Reshaping an antibody interface against SdhE

The starting design is an antibody Fv whose heavy chain (HC) and light chain (LC) sit together on a largely helical face of SdhE, an FAD assembly factor from Gammaproteobacteria. All structures and binding outcomes here come from a prediction model, and none has been measured.

SdhE: MSNIDGRLRWRCRRGTRELDLILGSFLESSYGGLDARQQGLFDRLLDCEDDRLQDWLLGEVEPDDAGLAEIVAIIRRTR

Starting Fv: VH: DVQLQESGPGLVKPSQSLSLTCSVTGYSITSIGMYNWIRQFPGNKLEWMGYIHEDGDTDYNPSLKNRVSITRDTSKNQFFLKLNSVTAEDTARYYCTREYRNDDYWGQGTLVTVSA VL: DIVMTQSQKFMSTSVGDRVSITCKASQNVGFLLAWYQQKPGQSPKLLIYSASRRHTGVPDRFTGSGSGTDFTLTINNMKSEDLADYFCQQLKNSPYTFGAGTKLELK

Folding the sequences together gives this model.
Amino acid sequence: MSNIDGRLRWRCRRGTRELDLILGSFLESSYGGLDARQQGLFDRLLDCEDDRLQDWLLGEVEPDDAGLAEIVAIIRRTR
Amino acid sequence: DVQLQESGPGLVKPSQSLSLTCSVTGYSITSIGMYNWIRQFPGNKLEWMGYIHEDGDTDYNPSLKNRVSITRDTSKNQFFLKLNSVTAEDTARYYCTREYRNDDYWGQGTLVTVSA
Amino acid sequence: DIVMTQSQKFMSTSVGDRVSITCKASQNVGFLLAWYQQKPGQSPKLLIYSASRRHTGVPDRFTGSGSGTDFTLTINNMKSEDLADYFCQQLKNSPYTFGAGTKLELK
Repeated sequence: MSNIDGRLRWRCRRGTRELDLILGSFLESSYGGLDARQQGLFDRLLDCEDDRLQDWLLGEVEPDDAGLAEIVAIIRRTR
Repeated sequence: DVQLQESGPGLVKPSQSLSLTCSVTGYSITSIGMYNWIRQFPGNKLEWMGYIHEDGDTDYNPSLKNRVSITRDTSKNQFFLKLNSVTAEDTARYYCTREYRNDDYWGQGTLVTVSA
Repeated sequence: DIVMTQSQKFMSTSVGDRVSITCKASQNVGFLLAWYQQKPGQSPKLLIYSASRRHTGVPDRFTGSGSGTDFTLTINNMKSEDLADYFCQQLKNSPYTFGAGTKLELK
């Protein structure tokens, strides 16, 4: 049984296989281990458009925002 | 164009079930979204009752003690609220809503009175 | 359940004023906080999502701030059409609870 909130799980579903796998895997394996600030950074990342998420999580583009760069780096380490 | 409209009986007797329909136009309920029921009591307090996702998955407010179910009929582009064993405390204006990322749509709400 | 507290039920204000409405969460909700405006006879309308992001069409005199447990909705240059009830809602954990609301009234 996951303690992951249903709305959060739903927000991780972006409709492409690659993003769904990366975000879903991170959510199930790592999100619960984040502190409150890092969880907030992840929540903010999910507000971003899919093309930016693809560039950051599937490509090698770094976010300009330092907070987003931090959470992206964490996600990349777990894929 | 996206519109949500609640419909159903305005008066329900205690111990019976309340059944409401949300009719959606301008958008398919099979499209990505979180489809909610929210009610507003006399005195303006708002309560989230539950949702159904575009894939049929649901979650409910545990304060409703398993009295609530949310279902859908995709062929009619409608989703439904059923609330069992109602009491006067369930008297409220019931809204259906759709959330899609940062967008939010609300129906106009329908008043349901629970009275003998 | 996460309890959302809006400590002021009523606030008296005047056109042109700067008004701040507060909302406190009983647990950390990060940035997952929305503000709604509700005028008499209407459904709630989303003003602010993710604590500080204005919904489409919302005038820039409305600003949201805060994170974690303490949140503020600020209306700069108050206008008569801004007289309404204002509600916060946390979206961090189910059930997604609302504050009890703050009603803005003219002095």

Numbering is sequential along each chain, with no antibody scheme, and residues without an HC or LC label belong to SdhE. The heavy loops gather around Trp10 and form salt bridges to Arg7, Arg13 and Asp50. The light chain holds Asp5 and Arg7 with its third loop and lies along the helix running from Gln39 to Asp47.

We begin with HC Arg101→Asp and HC Asn102→Arg. The original arginine pairs with Asp50 despite sitting near Arg14, and the asparagine grazes Asp47. The mutant is computed to be strongly unfavorable. It has no reliable pose, but an acid facing Asp50 plausibly turns attraction into repulsion.

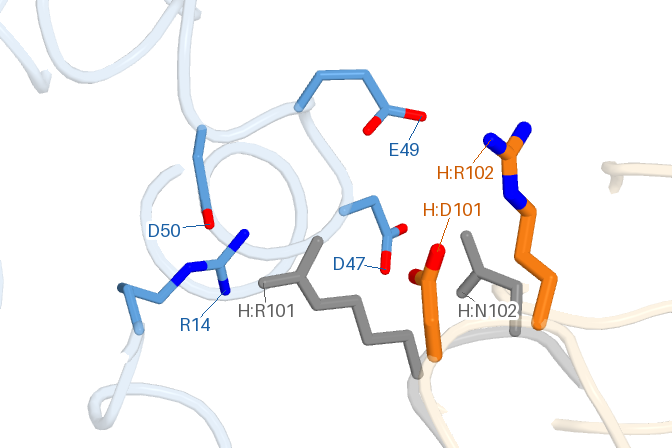
HC Arg101→Asp and HC Asn102→Arg laid onto the earlier pose near Arg14, Asp47 and Asp50, with old side chains gray, new ones orange and SdhE residues blue. In every panel, a dashed line is a polar contact in that particular model; some don't hold up in repeat predictions, and the text doesn't count them.

LC Lys92→Phe comes with LC Ser94→Asp. The lysine hydrogen-bonds to Tyr31 and Gln39 and pairs with Asp43, while the serine backbone bonds to Asp5. By the model, this mutant is far less likely to bind, and its placement is uncertain. Stripping out those polar contacts and putting an acid beside Asp5 could both hurt.

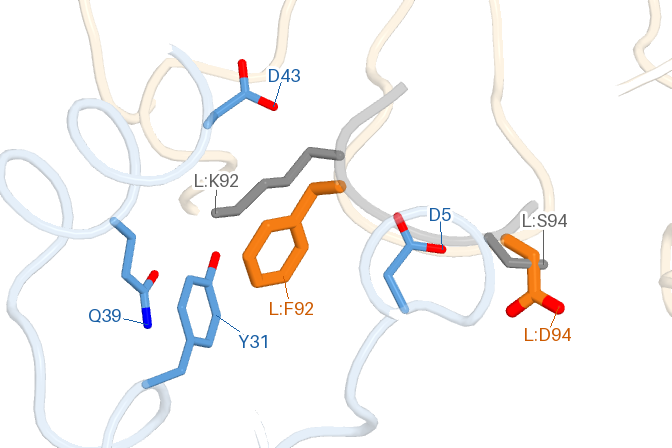
LC Lys92→Phe and LC Ser94→Asp with Asp5, Tyr31, Gln39 and Asp43.

HC Tyr51→Phe alters a ring skimming Gly6 and Arg7, and LC Leu32→Phe enlarges a side chain resting on Asp43. Together they are expected to reduce affinity sharply. No dependable pose emerges, so crowding near Asp43 and loss of the hydroxyl remain guesses.

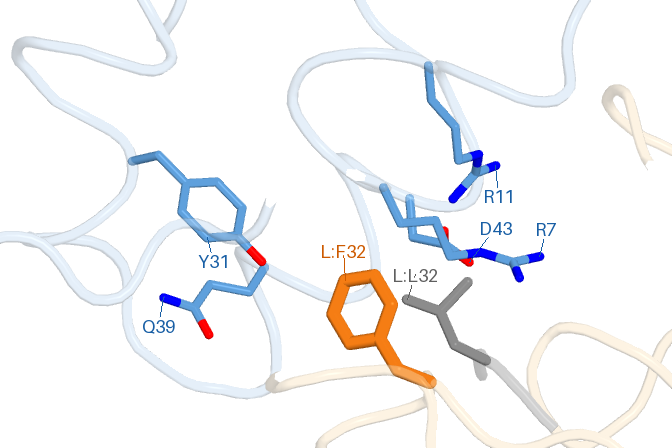
LC Leu32→Phe near Arg7, Arg11 and Asp43.

HC Gly33→Asn and LC Asn93→Ser change residues in only marginal contact with Trp10 and Asp5, respectively. The pair is computed to be favorable and gives us a new working design. The backbone of HC Asn33 hydrogen-bonds to Trp10, while LC Ser93 stays peripheral. HC Glu99 now packs against Trp10, and HC Arg101 and HC Asn102 bond to the backbones of Arg14 and Asp47. The heavy loops seem to settle more closely, though neither swap can be credited alone.

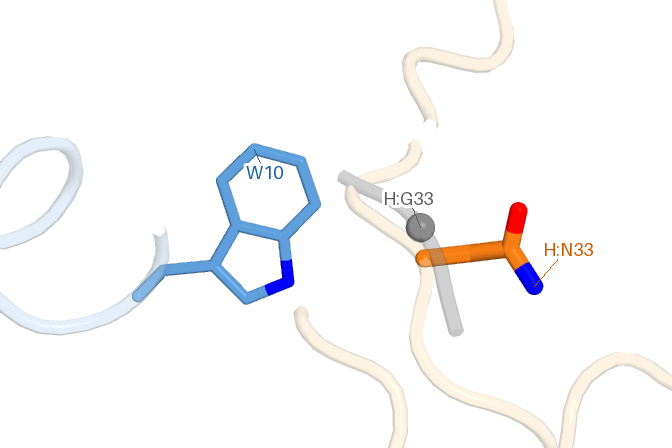
HC Gly33→Asn beside Trp10.

Next come HC Ile32→Glu and LC Ser50→Val. The isoleucine lies against Trp10 and Arg14, and the serine hydrogen-bonds to Asp47 and, through its backbone, Arg44. Binding becomes much less likely, by the model, which cannot place the Fv with confidence. Glutamate probably makes a poor cover for the indole, and valine has no hydroxyl to offer Asp47.

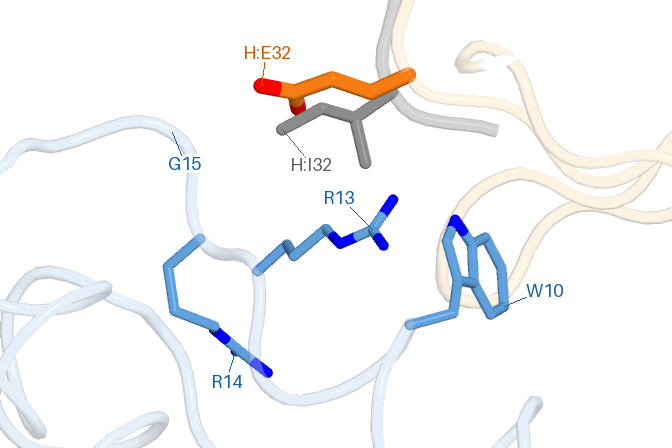
HC Ile32→Glu among Trp10, Arg13 and Arg14.

HC Asn33→Gly reverts the residue whose backbone bonds to Trp10, and LC Ala51→Gly trims one with no lasting target contact. A large drop in affinity is expected. That backbone bond disappears, as do the contacts of HC Tyr51 with Gly6, HC Glu99 with Trp10 and HC Arg101 with the Arg14 backbone, although HC Tyr100 gains packing on Trp10. Either glycine might loosen its loop, even without touching SdhE.

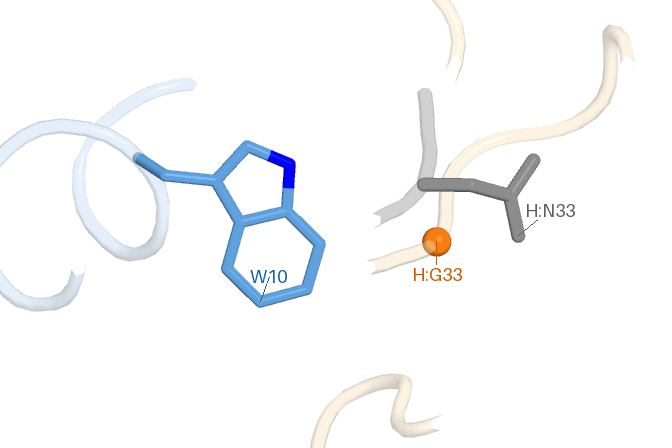
HC Asn33→Gly next to Trp10.

In HC Glu54→Trp with LC Phe31→Trp, the outgoing glutamate bonds to Trp10 and pairs with Arg13, and the phenylalanine covers Gly40 and Arg44. This mutant is computed to be unfavorable. Each tryptophan packs against its predecessor's partners, but the glutamate's hydrogen bond and salt bridge are gone. Extra bulk apparently fails to repay them.

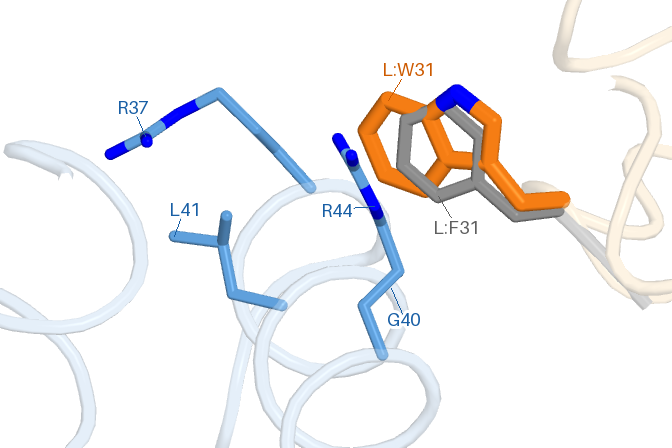
LC Phe31→Trp with Arg37, Gly40, Leu41 and Arg44.

LC Phe31→Asp removes that same ring from Gly40 and Arg44, while LC Ser50→Arg replaces the serine bonded to Arg44 and Asp47. The model finds this mutant far less likely to bind. LC Asp31 makes no consistent contact, and LC Arg50 pairs with Asp47 but approaches the positive Arg11 and Arg44. The third heavy loop also loses contacts with Arg14 and Asp47. Lost packing and repulsion probably outweigh the new salt bridge.

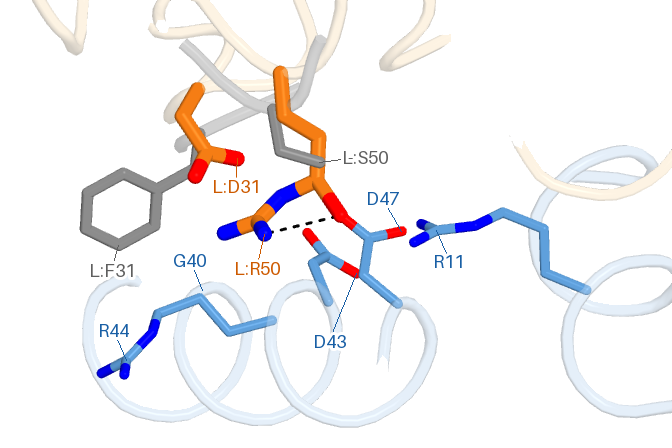
LC Ser50→Arg and LC Phe31→Asp around Arg11, Gly40, Arg44 and Asp47.

HC His53→Gln changes a residue lying against Trp10, and LC Gly30→Leu adds a side chain where there is no stable contact. The swaps are expected to enhance affinity, and both enter the working design. HC Gln53 keeps the Trp10 packing and hydrogen-bonds to Arg13 and the Gly6 backbone. LC Leu30 covers Ala36, Gln39 and Gly40, where small helix residues leave room. These gains seem to outweigh LC Lys92 letting go of Tyr31 and Asp43.

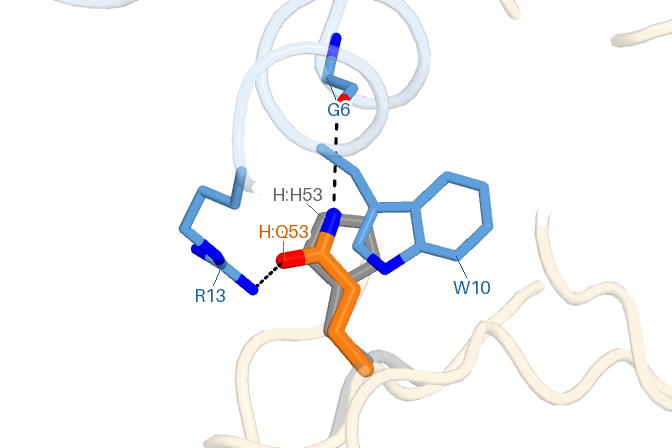
HC His53→Gln with Gly6, Trp10 and Arg13.

HC Ile32→Tyr replaces the isoleucine on Trp10 and Arg14, and LC Arg53→Lys alters a positive residue close to Arg44. Predicted affinity is about the same, so neither is kept. HC Tyr32 packs against Trp10 and Arg13 and bonds to the Trp10 backbone, while LC Lys53 only brushes Asp47. HC Arg101 loses its bond to the Arg14 backbone, perhaps cancelling any gain.

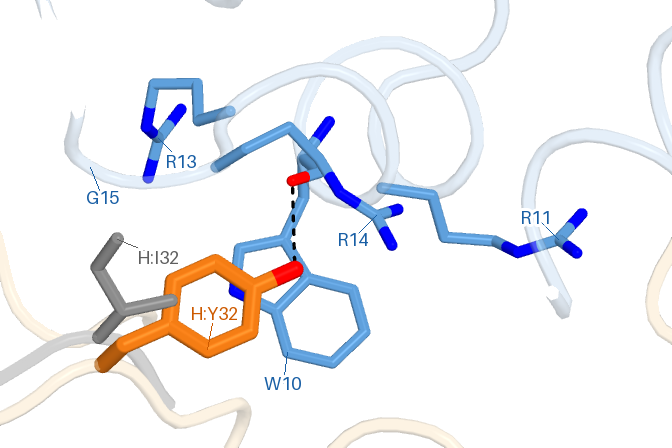
HC Ile32→Tyr near Trp10, Arg13 and Arg14.

LC Leu32→Ile and LC Leu91→Ala modify the leucines resting on Asp43 and Arg7. The mutant is computed to be neutral, and the working design stands. Each new side chain keeps its partner, suggesting some latitude in aliphatic shape.

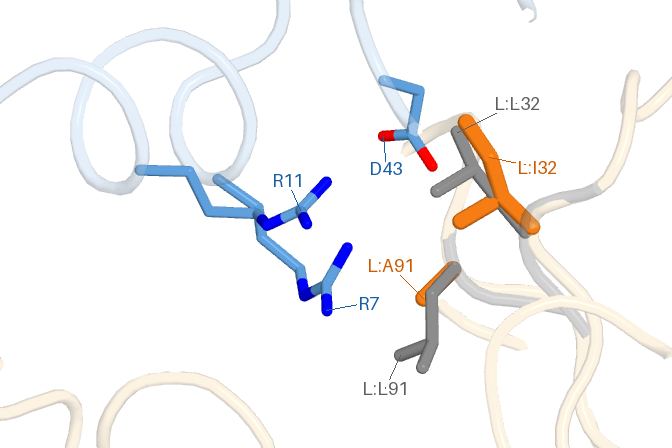
LC Leu32→Ile and LC Leu91→Ala with Arg7, Arg11 and Asp43.

HC Tyr51→Lys is paired with LC Tyr96→Phe. The HC ring sits on Gly6, and the LC ring packs against Asp5 and Arg7, hydrogen-bonding to Asp5 and the Arg7 backbone. Affinity is expected to fall steeply, and the pose is unreliable. Removing the hydroxyl near Asp5 or adding positive charge near Arg7 could be responsible.

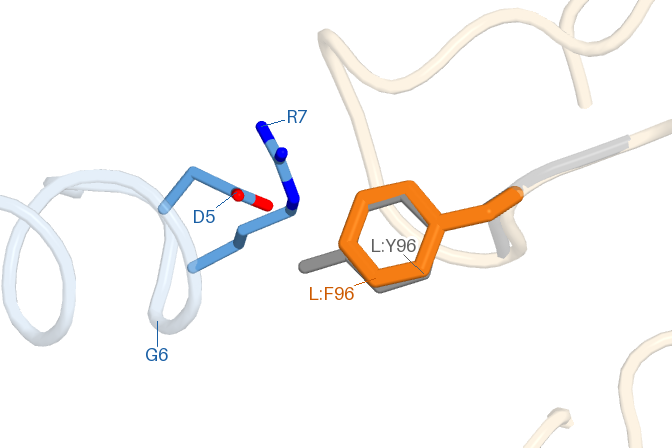
LC Tyr96→Phe laid onto the earlier pose beside Asp5, Gly6 and Arg7.

LC Ser52→Asp and LC Lys92→Arg act on residues that at this stage only graze Arg44 and Asp5, respectively. By the model, the mutant is more likely to bind, and it becomes the working design. LC Asp52 forms a salt bridge with Arg44, LC Arg92 hydrogen-bonds to Gln39, and the LC Ser50 backbone regains its bond to Arg44. Better polar pairing along this helix is the likely shared benefit.

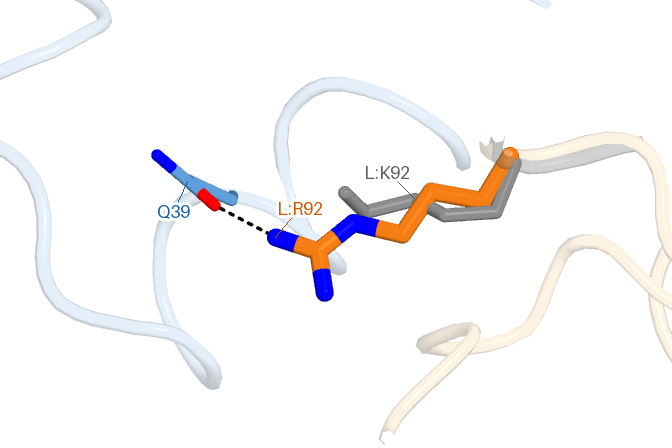
LC Lys92→Arg beside Gln39.

HC Arg101→Leu removes the arginine that pairs with Asp50, leans on Arg14 and bonds to its backbone, while LC Leu91→Gly removes the side chain on Arg7. The combination is computed to be unfavorable. HC Leu101 scarcely reaches Trp10 and Arg14, and LC Gly91 just skims Asp5 and Arg7, so thinner contact at either site may explain it.

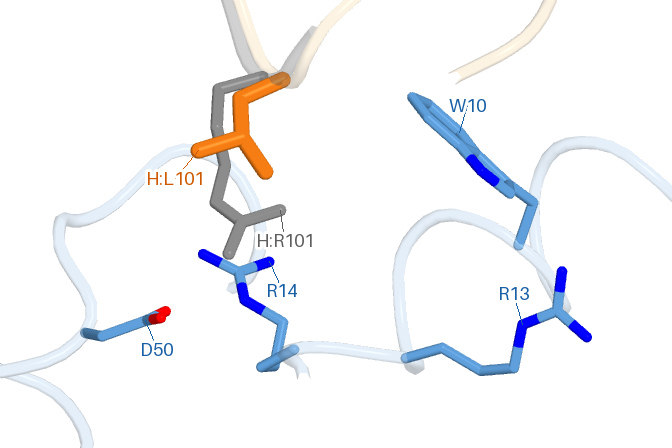
HC Arg101→Leu with Trp10, Arg13, Arg14 and Asp50.

HC Asp55→Asn neutralizes a salt-bridge partner of Arg13, and LC Leu32→Asn makes the residue on Asp43 polar. Expected affinity hardly moves, and the swaps are left behind. HC Asn55 retains only a faint contact with Arg13, whereas LC Asn32 hydrogen-bonds to Asp43. The effects may offset each other, or both may be small.

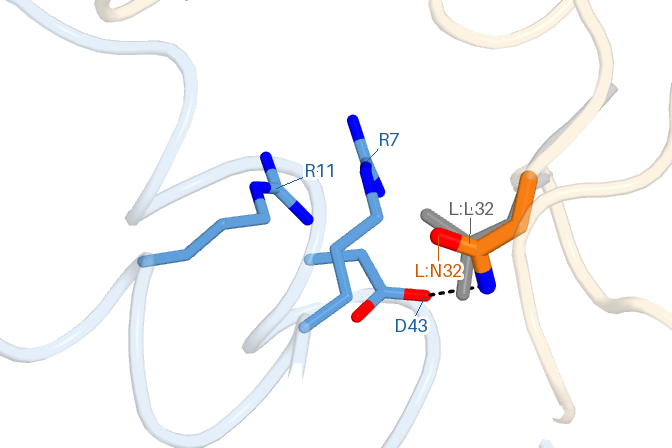
LC Leu32→Asn near Arg7, Arg11 and Asp43.

LC Leu30→Ile reshapes the side chain spanning Ala36, Gln39 and Gly40, and LC Arg92→Phe replaces the arginine bonded to Gln39. This mutant is less likely to bind, by the model. LC Ile30 reaches only Ala36, and LC Phe92 merely brushes Asp5. Both plausibly weaken the hold on the helix.

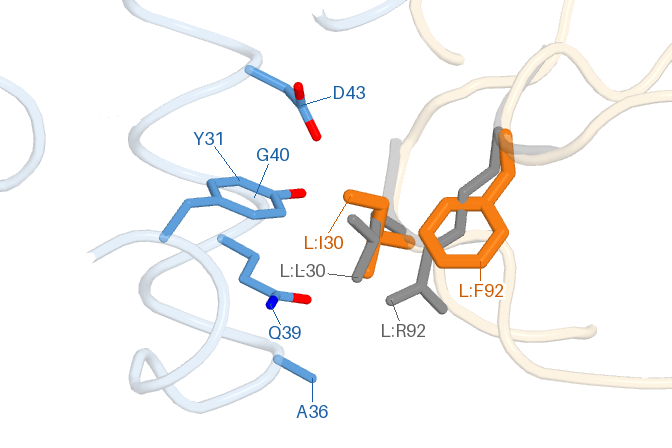
LC Leu30→Ile and LC Arg92→Phe around Ala36, Gln39 and Gly40.

HC Ile32→Leu changes the residue against Trp10 and Arg14, and LC Leu30→Val shortens the one across Ala36, Gln39 and Gly40. The pair is expected to reduce affinity. HC Leu32 trades Trp10 for Arg13 while keeping Arg14, and LC Val30 covers only Gly40. Reach and branching appear to matter even in conservative swaps.

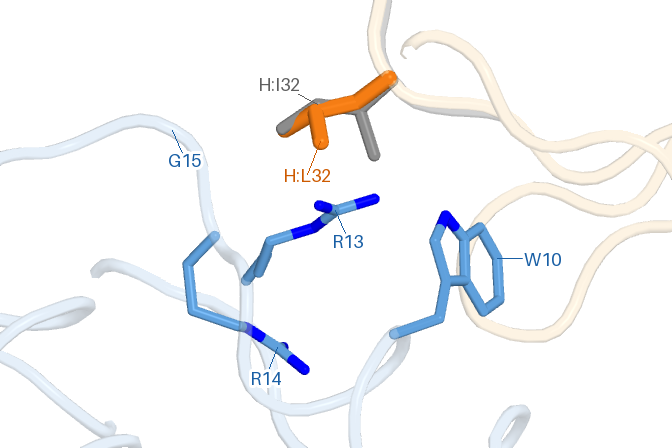
HC Ile32→Leu with Trp10, Arg13 and Arg14.

HC Asn33→Gly returns, now with HC Glu54→Asp. The asparagine backbone bonds to Trp10, and the glutamate engages Trp10 and Arg13. The computed outcome is essentially unchanged, so the working design stays. HC Asp54 preserves the hydrogen bond and salt bridge, and here HC Gly33 keeps the backbone bond. The asparagine thus seems dispensable in this setting, and the earlier double-glycine loss may reflect LC Ala51→Gly or the different background.

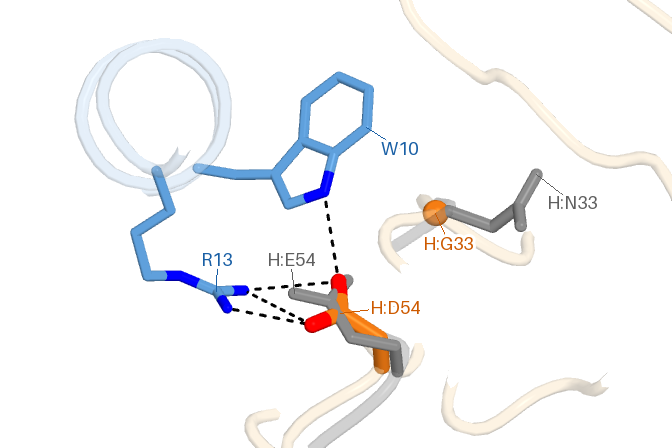
HC Glu54→Asp and HC Asn33→Gly beside Trp10 and Arg13.

The best design overall carries HC Gly33→Asn, HC His53→Gln, LC Gly30→Leu, LC Ser52→Asp, LC Lys92→Arg and LC Asn93→Ser. By the model, it is far more likely to bind than the starting Fv, and its interface is predicted with confidence.

Final Fv: VH: DVQLQESGPGLVKPSQSLSLTCSVTGYSITSINMYNWIRQFPGNKLEWMGYIQEDGDTDYNPSLKNRVSITRDTSKNQFFLKLNSVTAEDTARYYCTREYRNDDYWGQGTLVTVSA VL: DIVMTQSQKFMSTSVGDRVSITCKASQNVLFLLAWYQQKPGQSPKLLIYSADRRHTGVPDRFTGSGSGTDFTLTINNMKSEDLADYFCQQLRSSPYTFGAGTKLELK

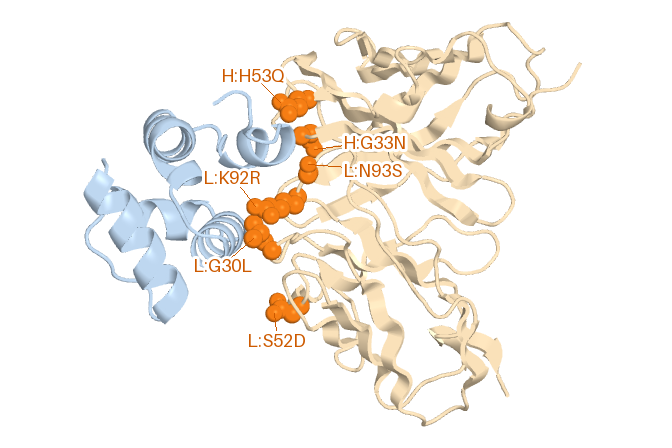
The whole final complex, with SdhE pale blue, the Fv pale orange and side chains that differ from the start as orange spheres.

Because the swaps come in pairs, preferences at single positions are inferences. Around Trp10 and Arg13, the predictions favor packing edged with polar contacts: isoleucine or tyrosine at HC 32, a backbone bond from HC 33, glutamine at HC 53 and an acid at HC 54. They favor keeping HC Arg101 for Asp50 and the Arg14 backbone, and the tyrosines at HC 51 and LC 96 for the stretch from Asp5 to Arg7. HC Met34 and HC Glu99 also contact Arg7 and Trp10 but are untested.

Along the helix from Ala36 to Asp47, the predictions favor leucine at LC 30 and phenylalanine at LC 31 over the small residues, serine at LC 50 for Asp47, aspartate at LC 52 for Arg44 and arginine at LC 92 for Gln39. They disfavor acids in place of hydrophobic packing, hydrophobic groups in place of hydrogen-bonding side chains, new charges beside like charges, and aliphatic shapes that leave Trp10 or the helix less covered.